The binder covers a surface of β-strands and adjoining loops on a carboxypeptidase regulatory-like domain-containing protein from Pseudomonadota. Aspartates and glutamates are spread across this face, among exposed hydrophobic and aromatic side chains.

Target sequence: MRFPHVSALAGLVTLCAAGMAEAHYPICECHMVEGDTVQCTGGFSDGSKAPGVVLDVIAYDEQVLVKGRLGPDSTLSFPRPAQDFYVLFDAGPGHTVEIEHTAIK

The binder is a nanobody of 122 residues, with this starting sequence: QVQLQESGGGLVQAGGSLRLSCAASGNIESVLRMGWYRQAPGKERELVAGITRRGYTNYADSVKGRFTISRDNAKNTVYLQMNSLKPEDTAVYYCAVRSRSASGDRGSERYWGQGTQVTVSS

The predicted pose of the binder on its target:
């Protein structure tokens, strides 16, 4: 009875990922477009898109003015609120971005 | 389910200082915008100060230059440093947070504390 040679595979690699916690992070940018309208685009630092990701527009008193999601093109447009507000991009755990209305030009 | 624990209220002389604290605990994945509100007897509740997770702040005009909001994200805690206090600052102070639930959908909800009394005597 012969036993086959078994090559030991080196269990390589796994530790490299542990040190890169910030390599994939959310990006959301909002700017004014025609008609007093805000357009926001969401995504991630690696260039991936964020279709269907939550994008909420929230007044400073925490009233939700728009309860939205990014479209297939990773954008959402909404009329600029008259009140002070912020935009909340929420792609899940550790993947949120808050954009103050003062940064939207 | 998120619980907010406020502390630091009390009685203080005009011109004095107080520091309020509010810690969020419970079923939390992340705490987003945090803020302080106040309600004096016979008045509507008003925003005093807010702070985003990234540290952007806003203040009611009546407290600018006297009050400072800050937060410690590792402790899910928001602070309000109140200096140069006036009798007009007398109110119940509430903390409020917007938080993403650990067991919920994508999205967030607003939670309120029970309030802490601040009384400023002349």
């Amino acid at each position: 009875m012969r036993f086959p040679h078994v090559s030991a595979l080196a269990g390589l690699v796994t530790l490299c990922a542990a040190g890169m916690a910030e390599a994939h992070y959310p990006i959301c940018e909002c700017h004014m477009v025609e008609g007093d309208t805000v357009q926001c685009t969401g995504g991630f630092s690696d260039g991936s898109k964020a279709p269907g990701v939550v994008l909420d527009v929230i007044a400073y008193d925490e009233q939700v003015l728009v309860k939205g999601r990014l479209g297939p093109d990773s954008t959402l447009s909404f009329p600029r609120p008259a009140q002070d507000f912020y935009v909340l991009f929420d792609a899940g755990p550790g993947h949120t971005v808050e954009i103050e209305h003062t940064a939207i030009k | 389910q998120v619980q907010l624990q406020e502390s630091g209220g009390g009685l203080v002389q005009a011109g004095g200082s107080l520091r309020l604290s509010c810690a969020a605990s419970g079923n939390i994945e992340s705490v987003l915008r945090m803020g302080w509100y106040r309600q004096a007897p016979g008045k509507e509740r008003e925003l005093v100060a807010g702070i985003t997770r990234r540290g952007y702040t806003n203040y009611a005009d009546s407290v600018k230059g006297r009050f400072t909001i800050s937060r410690d994200n590792a402790k899910n805690t928001v602070y309000l440093q109140m200096n140069s206090l006036k009798p007009e600052d007398t109110a119940v102070y509430y903390c409020a947070v917007r938080s993403r639930s650990a067991s919920g959908d994508r999205g967030s909800e607003r939670y309120w504390g029970q309030g802490t009394q601040v009384t400023v005597s002349s």

Residues are numbered sequentially along each chain, without an antibody numbering scheme. All structures and effects described here are computed predictions, and none has been checked at the bench.

In the starting complex, Leu32 of the binder's CDR1 rests on target Leu88, while its neighbour Arg33 lies against target Tyr60 and Tyr86 and forms salt bridges with Glu62 and Glu100. Framework residues Tyr37 and Leu47 meet the target loop around Tyr60. CDR2 reaches Tyr60 and the strand from Thr96 to Glu100, and CDR3 pairs arginines with target Glu62 and Asp90. Each mutant is built from, and compared with, the best design so far, called the parent.

## Mutant 1: R54W

With R54W in CDR2, predicted affinity is much lower. The parent's Arg54 only grazes target Glu98, so its contacts do not explain so large a loss, and the mutant cannot be placed reliably on the target. Removing a positive charge near an acidic strand may matter, as may the bulk of tryptophan.

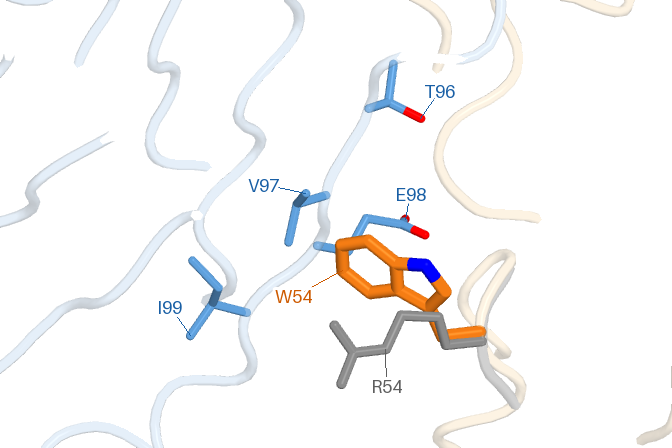
R54W laid onto the parent's pose, with the old side chain in gray, the new one in orange and target residues Thr96 to Ile99 in blue. Only one of the repeated predictions is pictured each time, with dashes for its possible hydrogen bonds; some don't hold up in repeat predictions, and the text doesn't count them.

## Mutant 2: R98K and G107S

The CDR3 swaps R98K and G107S lower predicted affinity. In the parent, Arg98 lies against target Ile58 and holds Glu62 through both a salt bridge and a backbone hydrogen bond, whereas Gly107 just brushes Asp90. Lysine keeps the charge but may not reproduce the reach and hydrogen bonding of arginine. This is tentative, since the mutant's pose is uncertain and two residues change.

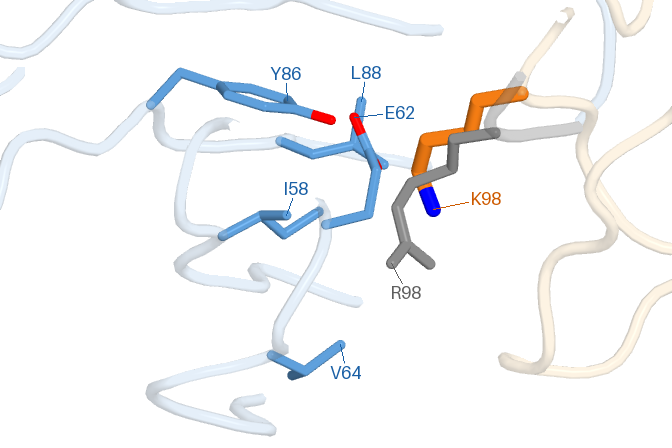
R98K among target Ile58, Glu62, Val64, Tyr86 and Leu88.

## Mutant 3: Y56F and N58Q

Predicted affinity is essentially unchanged by Y56F and N58Q in CDR2. Phe56 meets target Glu100 as the tyrosine does, and Gln58 takes over the contact with target Tyr60, while polar contacts elsewhere are both gained and lost. The hydroxyl of Tyr56 appears dispensable, although the swaps could offset each other. The starting design remains the parent.

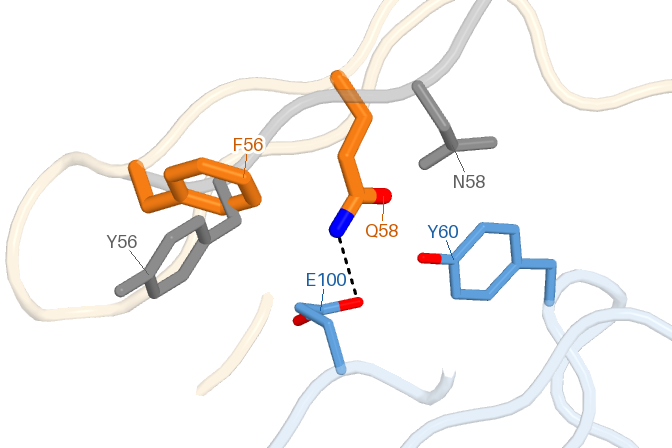
Y56F and N58Q beside target Glu100 and Tyr60.

## Mutant 4: N58H

On its own, N58H gives higher predicted affinity. Both side chains lie against target Tyr60, but the flat imidazole of histidine plausibly suits an aromatic ring better than an amide does. Binder Arg33 also rearranges, giving up target Tyr60 and Glu62 for a salt bridge with Glu98, and binder Glu29 loses its hydrogen bond to target Gly94. This mutant becomes the parent.

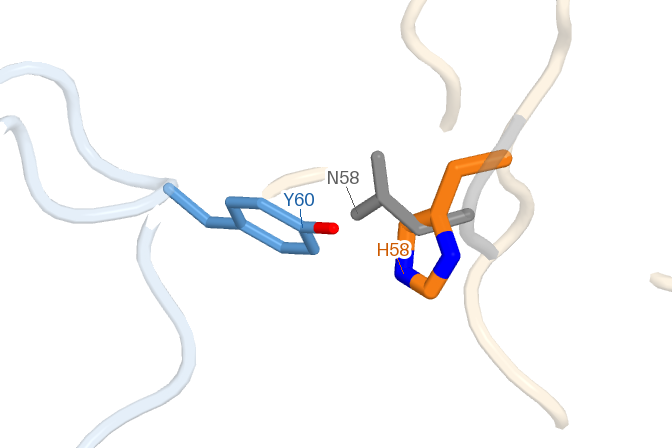
N58H next to target Tyr60.

## Mutant 5: L32I and R53I

Combining L32I in CDR1 with R53I in CDR2 makes predicted affinity much lower. Leu32 spans target Leu88 and Thr96; isoleucine keeps Leu88 but meets Glu98 in place of Thr96. Arg53 has only glancing contact with target Thr96 and Glu98 in this parent, and Ile53 merely skims Glu98. Altered packing and the loss of a charge near that glutamate could both contribute.

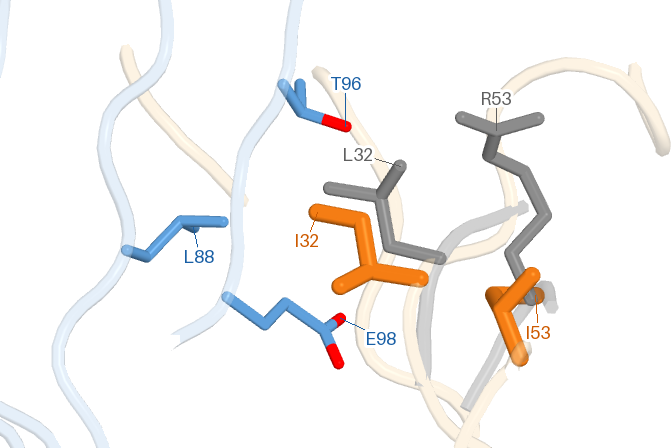
L32I and R53I with target Leu88, Thr96 and Glu98.

## Mutant 6: R100K and S108K

When CDR3 takes R100K and S108K, predicted affinity falls sharply. Arg100 lies along target Asp90 and Gly92 and forms a salt bridge with the aspartate. Lys100 loses that bridge and hardly reaches the surface. Ser108 lightly touches target Leu88 and Asp90, while Lys108 finds no lasting partner. Extra positive charge apparently cannot stand in for a well-placed ion pair.

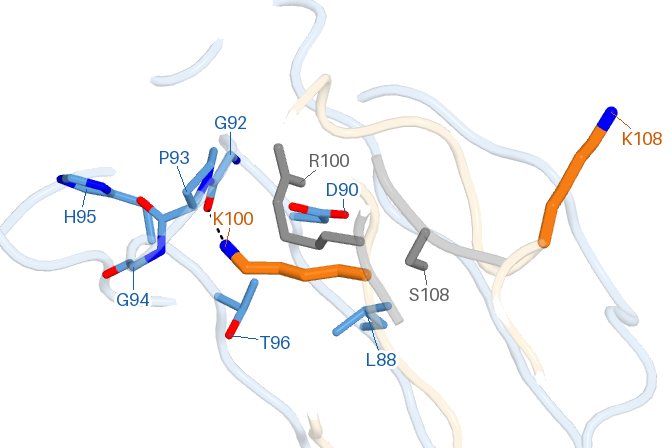
R100K and S108K near target Leu88, Asp90, Gly92 and Pro93.

## Mutant 7: H58Y and R98E

Predicted affinity is far lower for H58Y with R98E. No reliable pose emerges, so only the parent's contacts offer guidance. Glutamate at binder position 98 would face target Glu62, turning an attraction into a likely repulsion. Whether tyrosine could replace His58 against target Tyr60 cannot be judged from this pair.

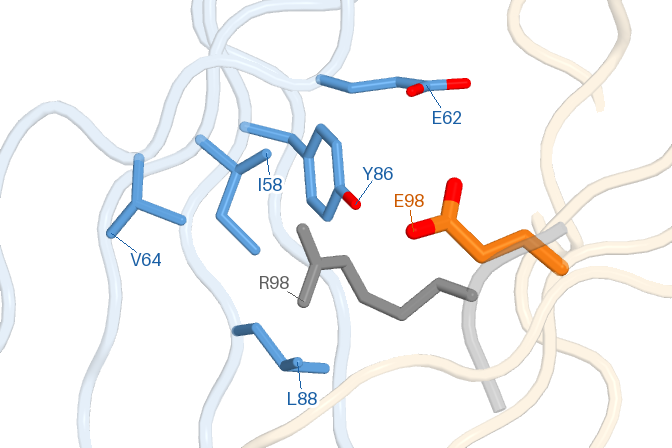
R98E with target Ile58, Glu62 and their neighbours.

## Mutant 8: T52I and H58V

The CDR2 pair T52I and H58V also has much lower predicted affinity. Ile52 touches target Glu98 as threonine does, but offers the carboxylate only hydrocarbon. Val58 contacts target Glu100 and leaves Tyr60, the histidine's partner. Placing nonpolar groups beside acids while losing a ring contact is a plausible cost, and a new hydrogen bond from binder Tyr37 to target Glu62 does not make up the loss.

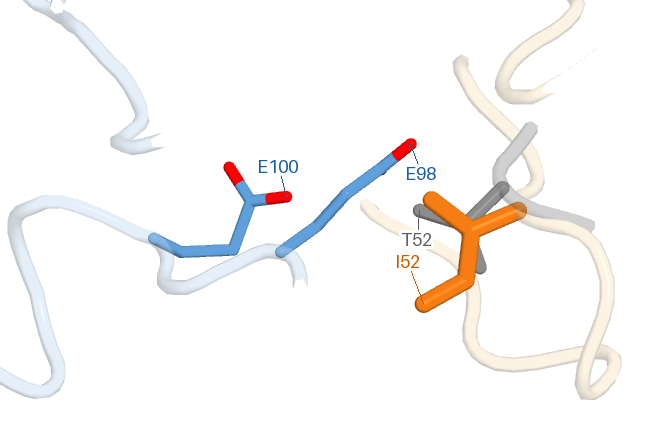
T52I beside target Glu98 and Glu100.

## Mutant 9: L32I

Made alone, L32I lowers predicted affinity. The side chain again keeps target Leu88 and trades Thr96 for Glu98, and binder Tyr37 loses its hydrogen bond to the backbone of target Tyr60. Because leucine and isoleucine are isomers, the result points to shape: branching next to the backbone seems to fit less well. The larger loss in mutant 5 suggests that R53I adds a penalty there.

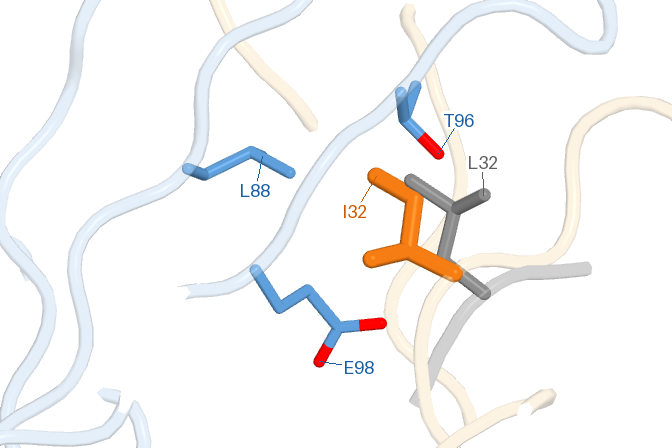
L32I against target Leu88, Thr96 and Glu98.

## Mutant 10: R53K and G107R

Predicted affinity is higher with R53K and G107R. Position 53 keeps its charge and remains at the fringe, near target Glu98. Where Gly107 only skims target Asp90, Arg107 extends across Val54 and Lys67, forms a salt bridge with Asp56 and hydrogen bonds to the backbone of Gly68.

The new arginine sits close to the positive charges of target Lys67 and Arg69, although a similar approach between binder Arg106 and target Arg69 disappears. Its added contacts make G107R the likelier source of the gain, but neither swap is tested alone. Both pass into the new parent, alongside N58H.

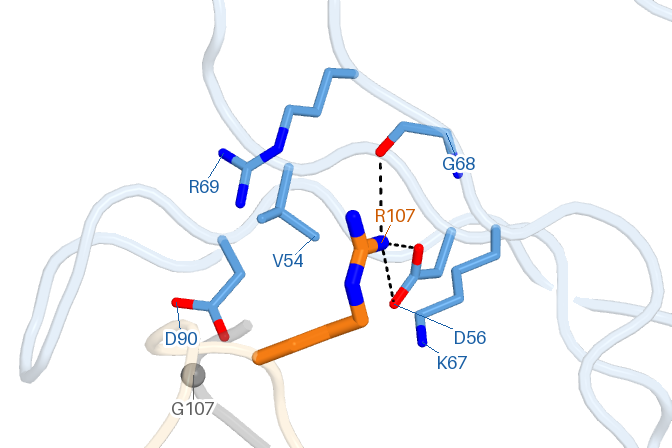
G107R with target Val54, Asp56, Lys67, Gly68 and Arg69.

## Mutant 11: L32V and T57P

Together, L32V and T57P leave predicted affinity much lower. Val32 still touches target Leu88 and Thr96, and position 57 has no persistent target contact before or after, so the contacts offer no explanation. The shorter valine may pack less snugly, or proline may strain the backbone of CDR2.

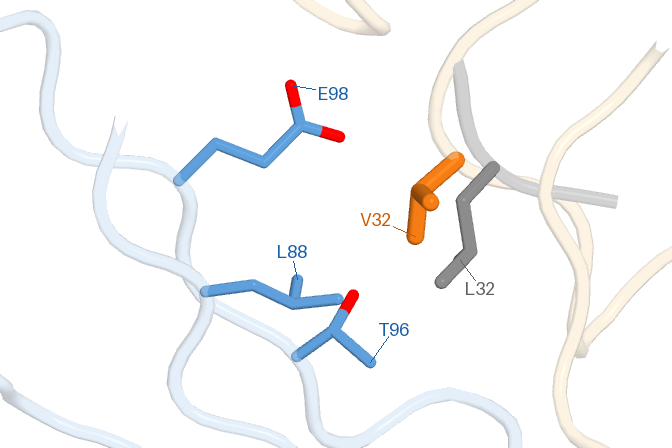
L32V facing target Leu88, Thr96 and Glu98.

## Mutant 12: L32F

The single swap L32F brings a large drop in predicted affinity. Phenylalanine retains target Leu88 and Thr96, but other contacts rearrange. Binder Arg33 loses its salt bridge with Glu98 and returns to Tyr60, binder Lys53 gains a backbone hydrogen bond to Glu98, and binder Arg110 loses one to Glu62. The ring may be too bulky for a site that seems to select for shape as well as hydrophobicity.

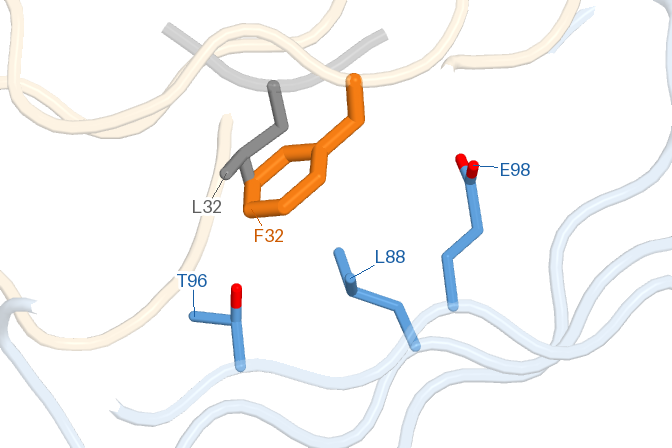
L32F beside target Leu88, Thr96 and Glu98.

## Mutant 13: Y56L and R98E

For Y56L with R98E, predicted affinity is far below the parent's. As in mutant 7, the complex cannot be modelled with confidence. The shared charge reversal is the natural suspect, since it removes the arginine that engages target Ile58 and Glu62. Losing the ring of Tyr56 from target Glu100 may add to the effect.

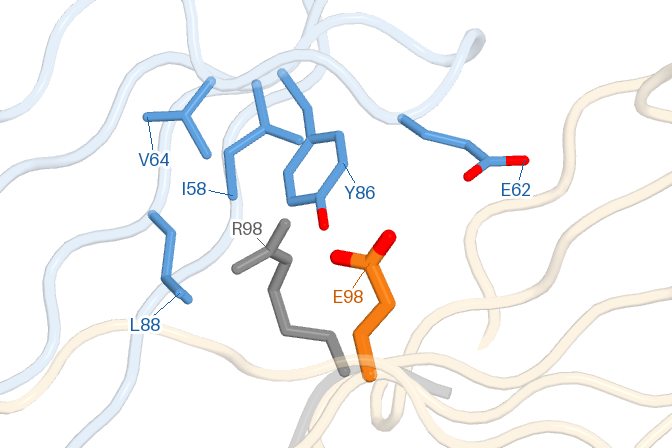
R98E in the vicinity of target Ile58, Glu62 and Tyr86.

## Mutant 14: L32R and Y56I

Much lower predicted affinity follows from L32R and Y56I. Arg32 keeps the leucine's contacts with target Leu88 and Thr96 and even adds a salt bridge to Asp90, while Ile56 stays on Glu100. Binder Arg110 loses its hydrogen bond to the backbone of Glu62. These changes explain little, though confining a charged group against Leu88 could cost more than the bridge returns.

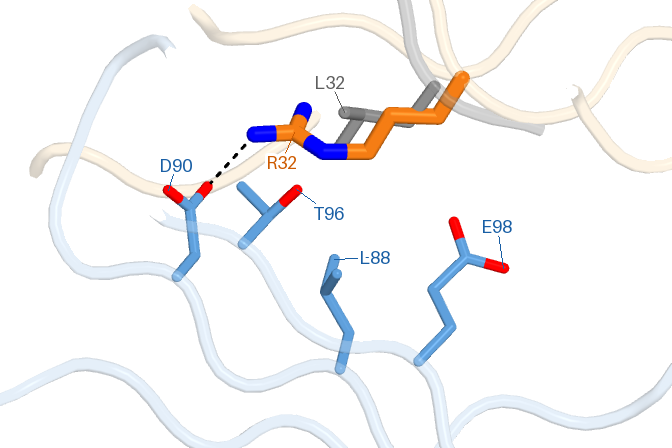
L32R among target Leu88, Asp90, Thr96 and Glu98.

## Mutant 15: R98L and D105N

With R98L and D105N in CDR3, predicted affinity is again much lower. Leu98 touches target Glu62 but can form neither the salt bridge nor the hydrogen bond, and it misses Ile58. Asn105 loses the aspartate's faint contact with target Lys67 and Arg69. The binder also shifts, taking its Tyr37 off target Asp61 and its Arg107 off Val54. This fits an anchoring role for Arg98, though D105N may share the blame.

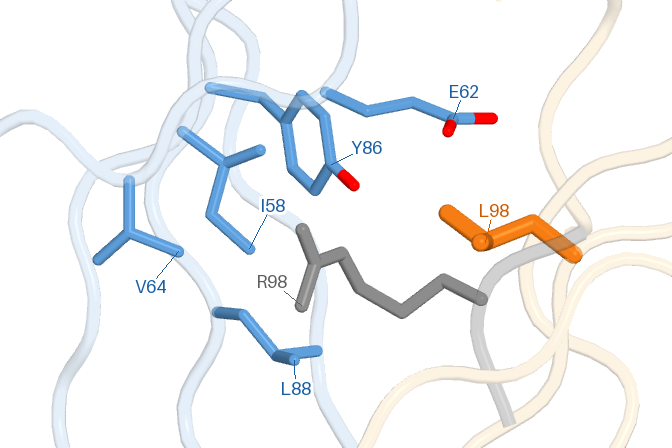
R98L near target Ile58, Glu62 and Val64.

## Mutant 16: Y56R and R107Q

The swaps Y56R and R107Q give lower predicted affinity. Arg56 lies against target Glu100, like the tyrosine, without forming a salt bridge. Gln107 keeps target Val54 and hydrogen bonds to Lys67, but loses the links to Asp56 and Gly68; binder Leu32 also slips off Thr96. The bonds made by Arg107 seem to be worth more than relief from the nearby positive charges.

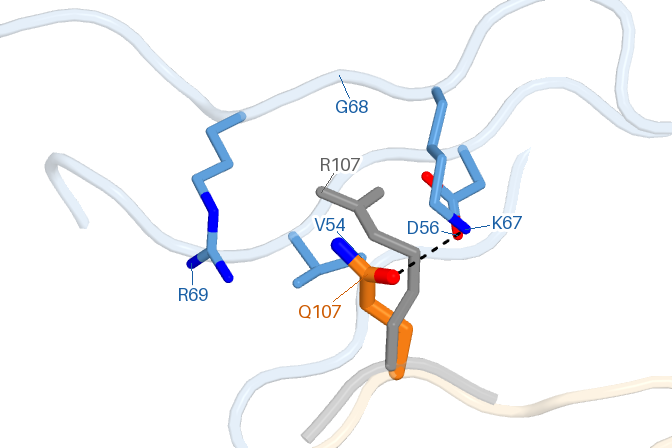
R107Q with target Val54, Asp56 and Lys67 to Arg69.

## Mutant 17: T52S and R110L

Predicted affinity is much higher with T52S in CDR2 and R110L in CDR3. Thr52 rests on target Glu98, whereas the smaller serine only brushes Glu98 and Glu100. Leu110 stays against target Glu62 but gives up the arginine's hydrogen bonds to the backbone of Asp61 and Glu62, and binder Leu47 gains contact with Asp61.

The contacts do not readily account for so large a gain. Leucine may be cheaper to remove from water than arginine, or serine may let the surfaces settle together. Both swaps are kept, with their shares unresolved.

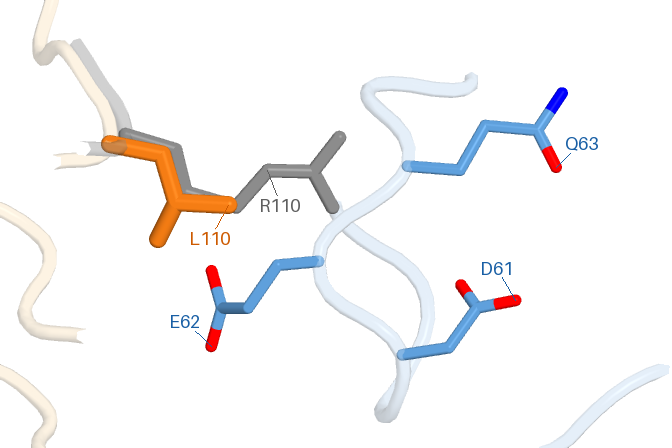
R110L beside target Asp61, Glu62 and Gln63.

## The resulting design

Mutant 17 is the best design overall. It carries T52S, R53K, N58H, G107R and R110L, its interface is modelled with confidence, and its predicted affinity is much higher than that of the starting nanobody.

Final sequence: QVQLQESGGGLVQAGGSLRLSCAASGNIESVLRMGWYRQAPGKERELVAGISKRGYTHYADSVKGRFTISRDNAKNTVYLQMNSLKPEDTAVYYCAVRSRSASGDRRSELYWGQGTQVTVSS

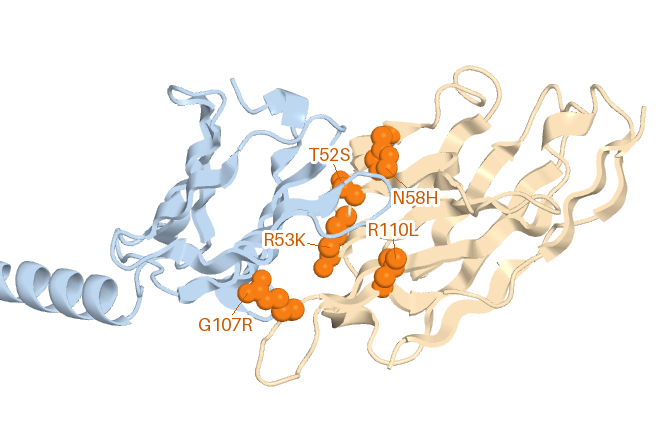
The final complex, with the target in pale blue, the binder in pale orange and the side chains that differ from the start as orange spheres.

## What the target asks of a binder

The predictions favor arginines placed to meet particular target acids: binder Arg33 with Glu98 and Glu100, Arg98 with Glu62, Arg100 with Asp90, and Arg107 with Asp56. Every replacement of the last three lowers predicted affinity, although each comes with a second swap, and the case for Arg33 rests on contacts alone.

Around these ion pairs, the models favor closely fitted packing. Leucine suits binder position 32, over target Leu88 and Thr96, and histidine suits position 58, against Tyr60. An aromatic residue at binder position 56 covers Glu100, while binder Tyr37 and Leu47 hold the loop at Tyr60 and Asp61. A small polar residue at 52 and leucine at 110 are favored as a pair.

The predictions argue against an acid at binder position 98, β-branched or bulkier residues at 32, and tryptophan at 54. Less directly, they discourage aliphatic replacements in CDR2 beside the target's glutamates, and lysine in place of a bridging arginine. On this acidic surface, added positive charge is expected to help only where the side chain fits and reaches a partner.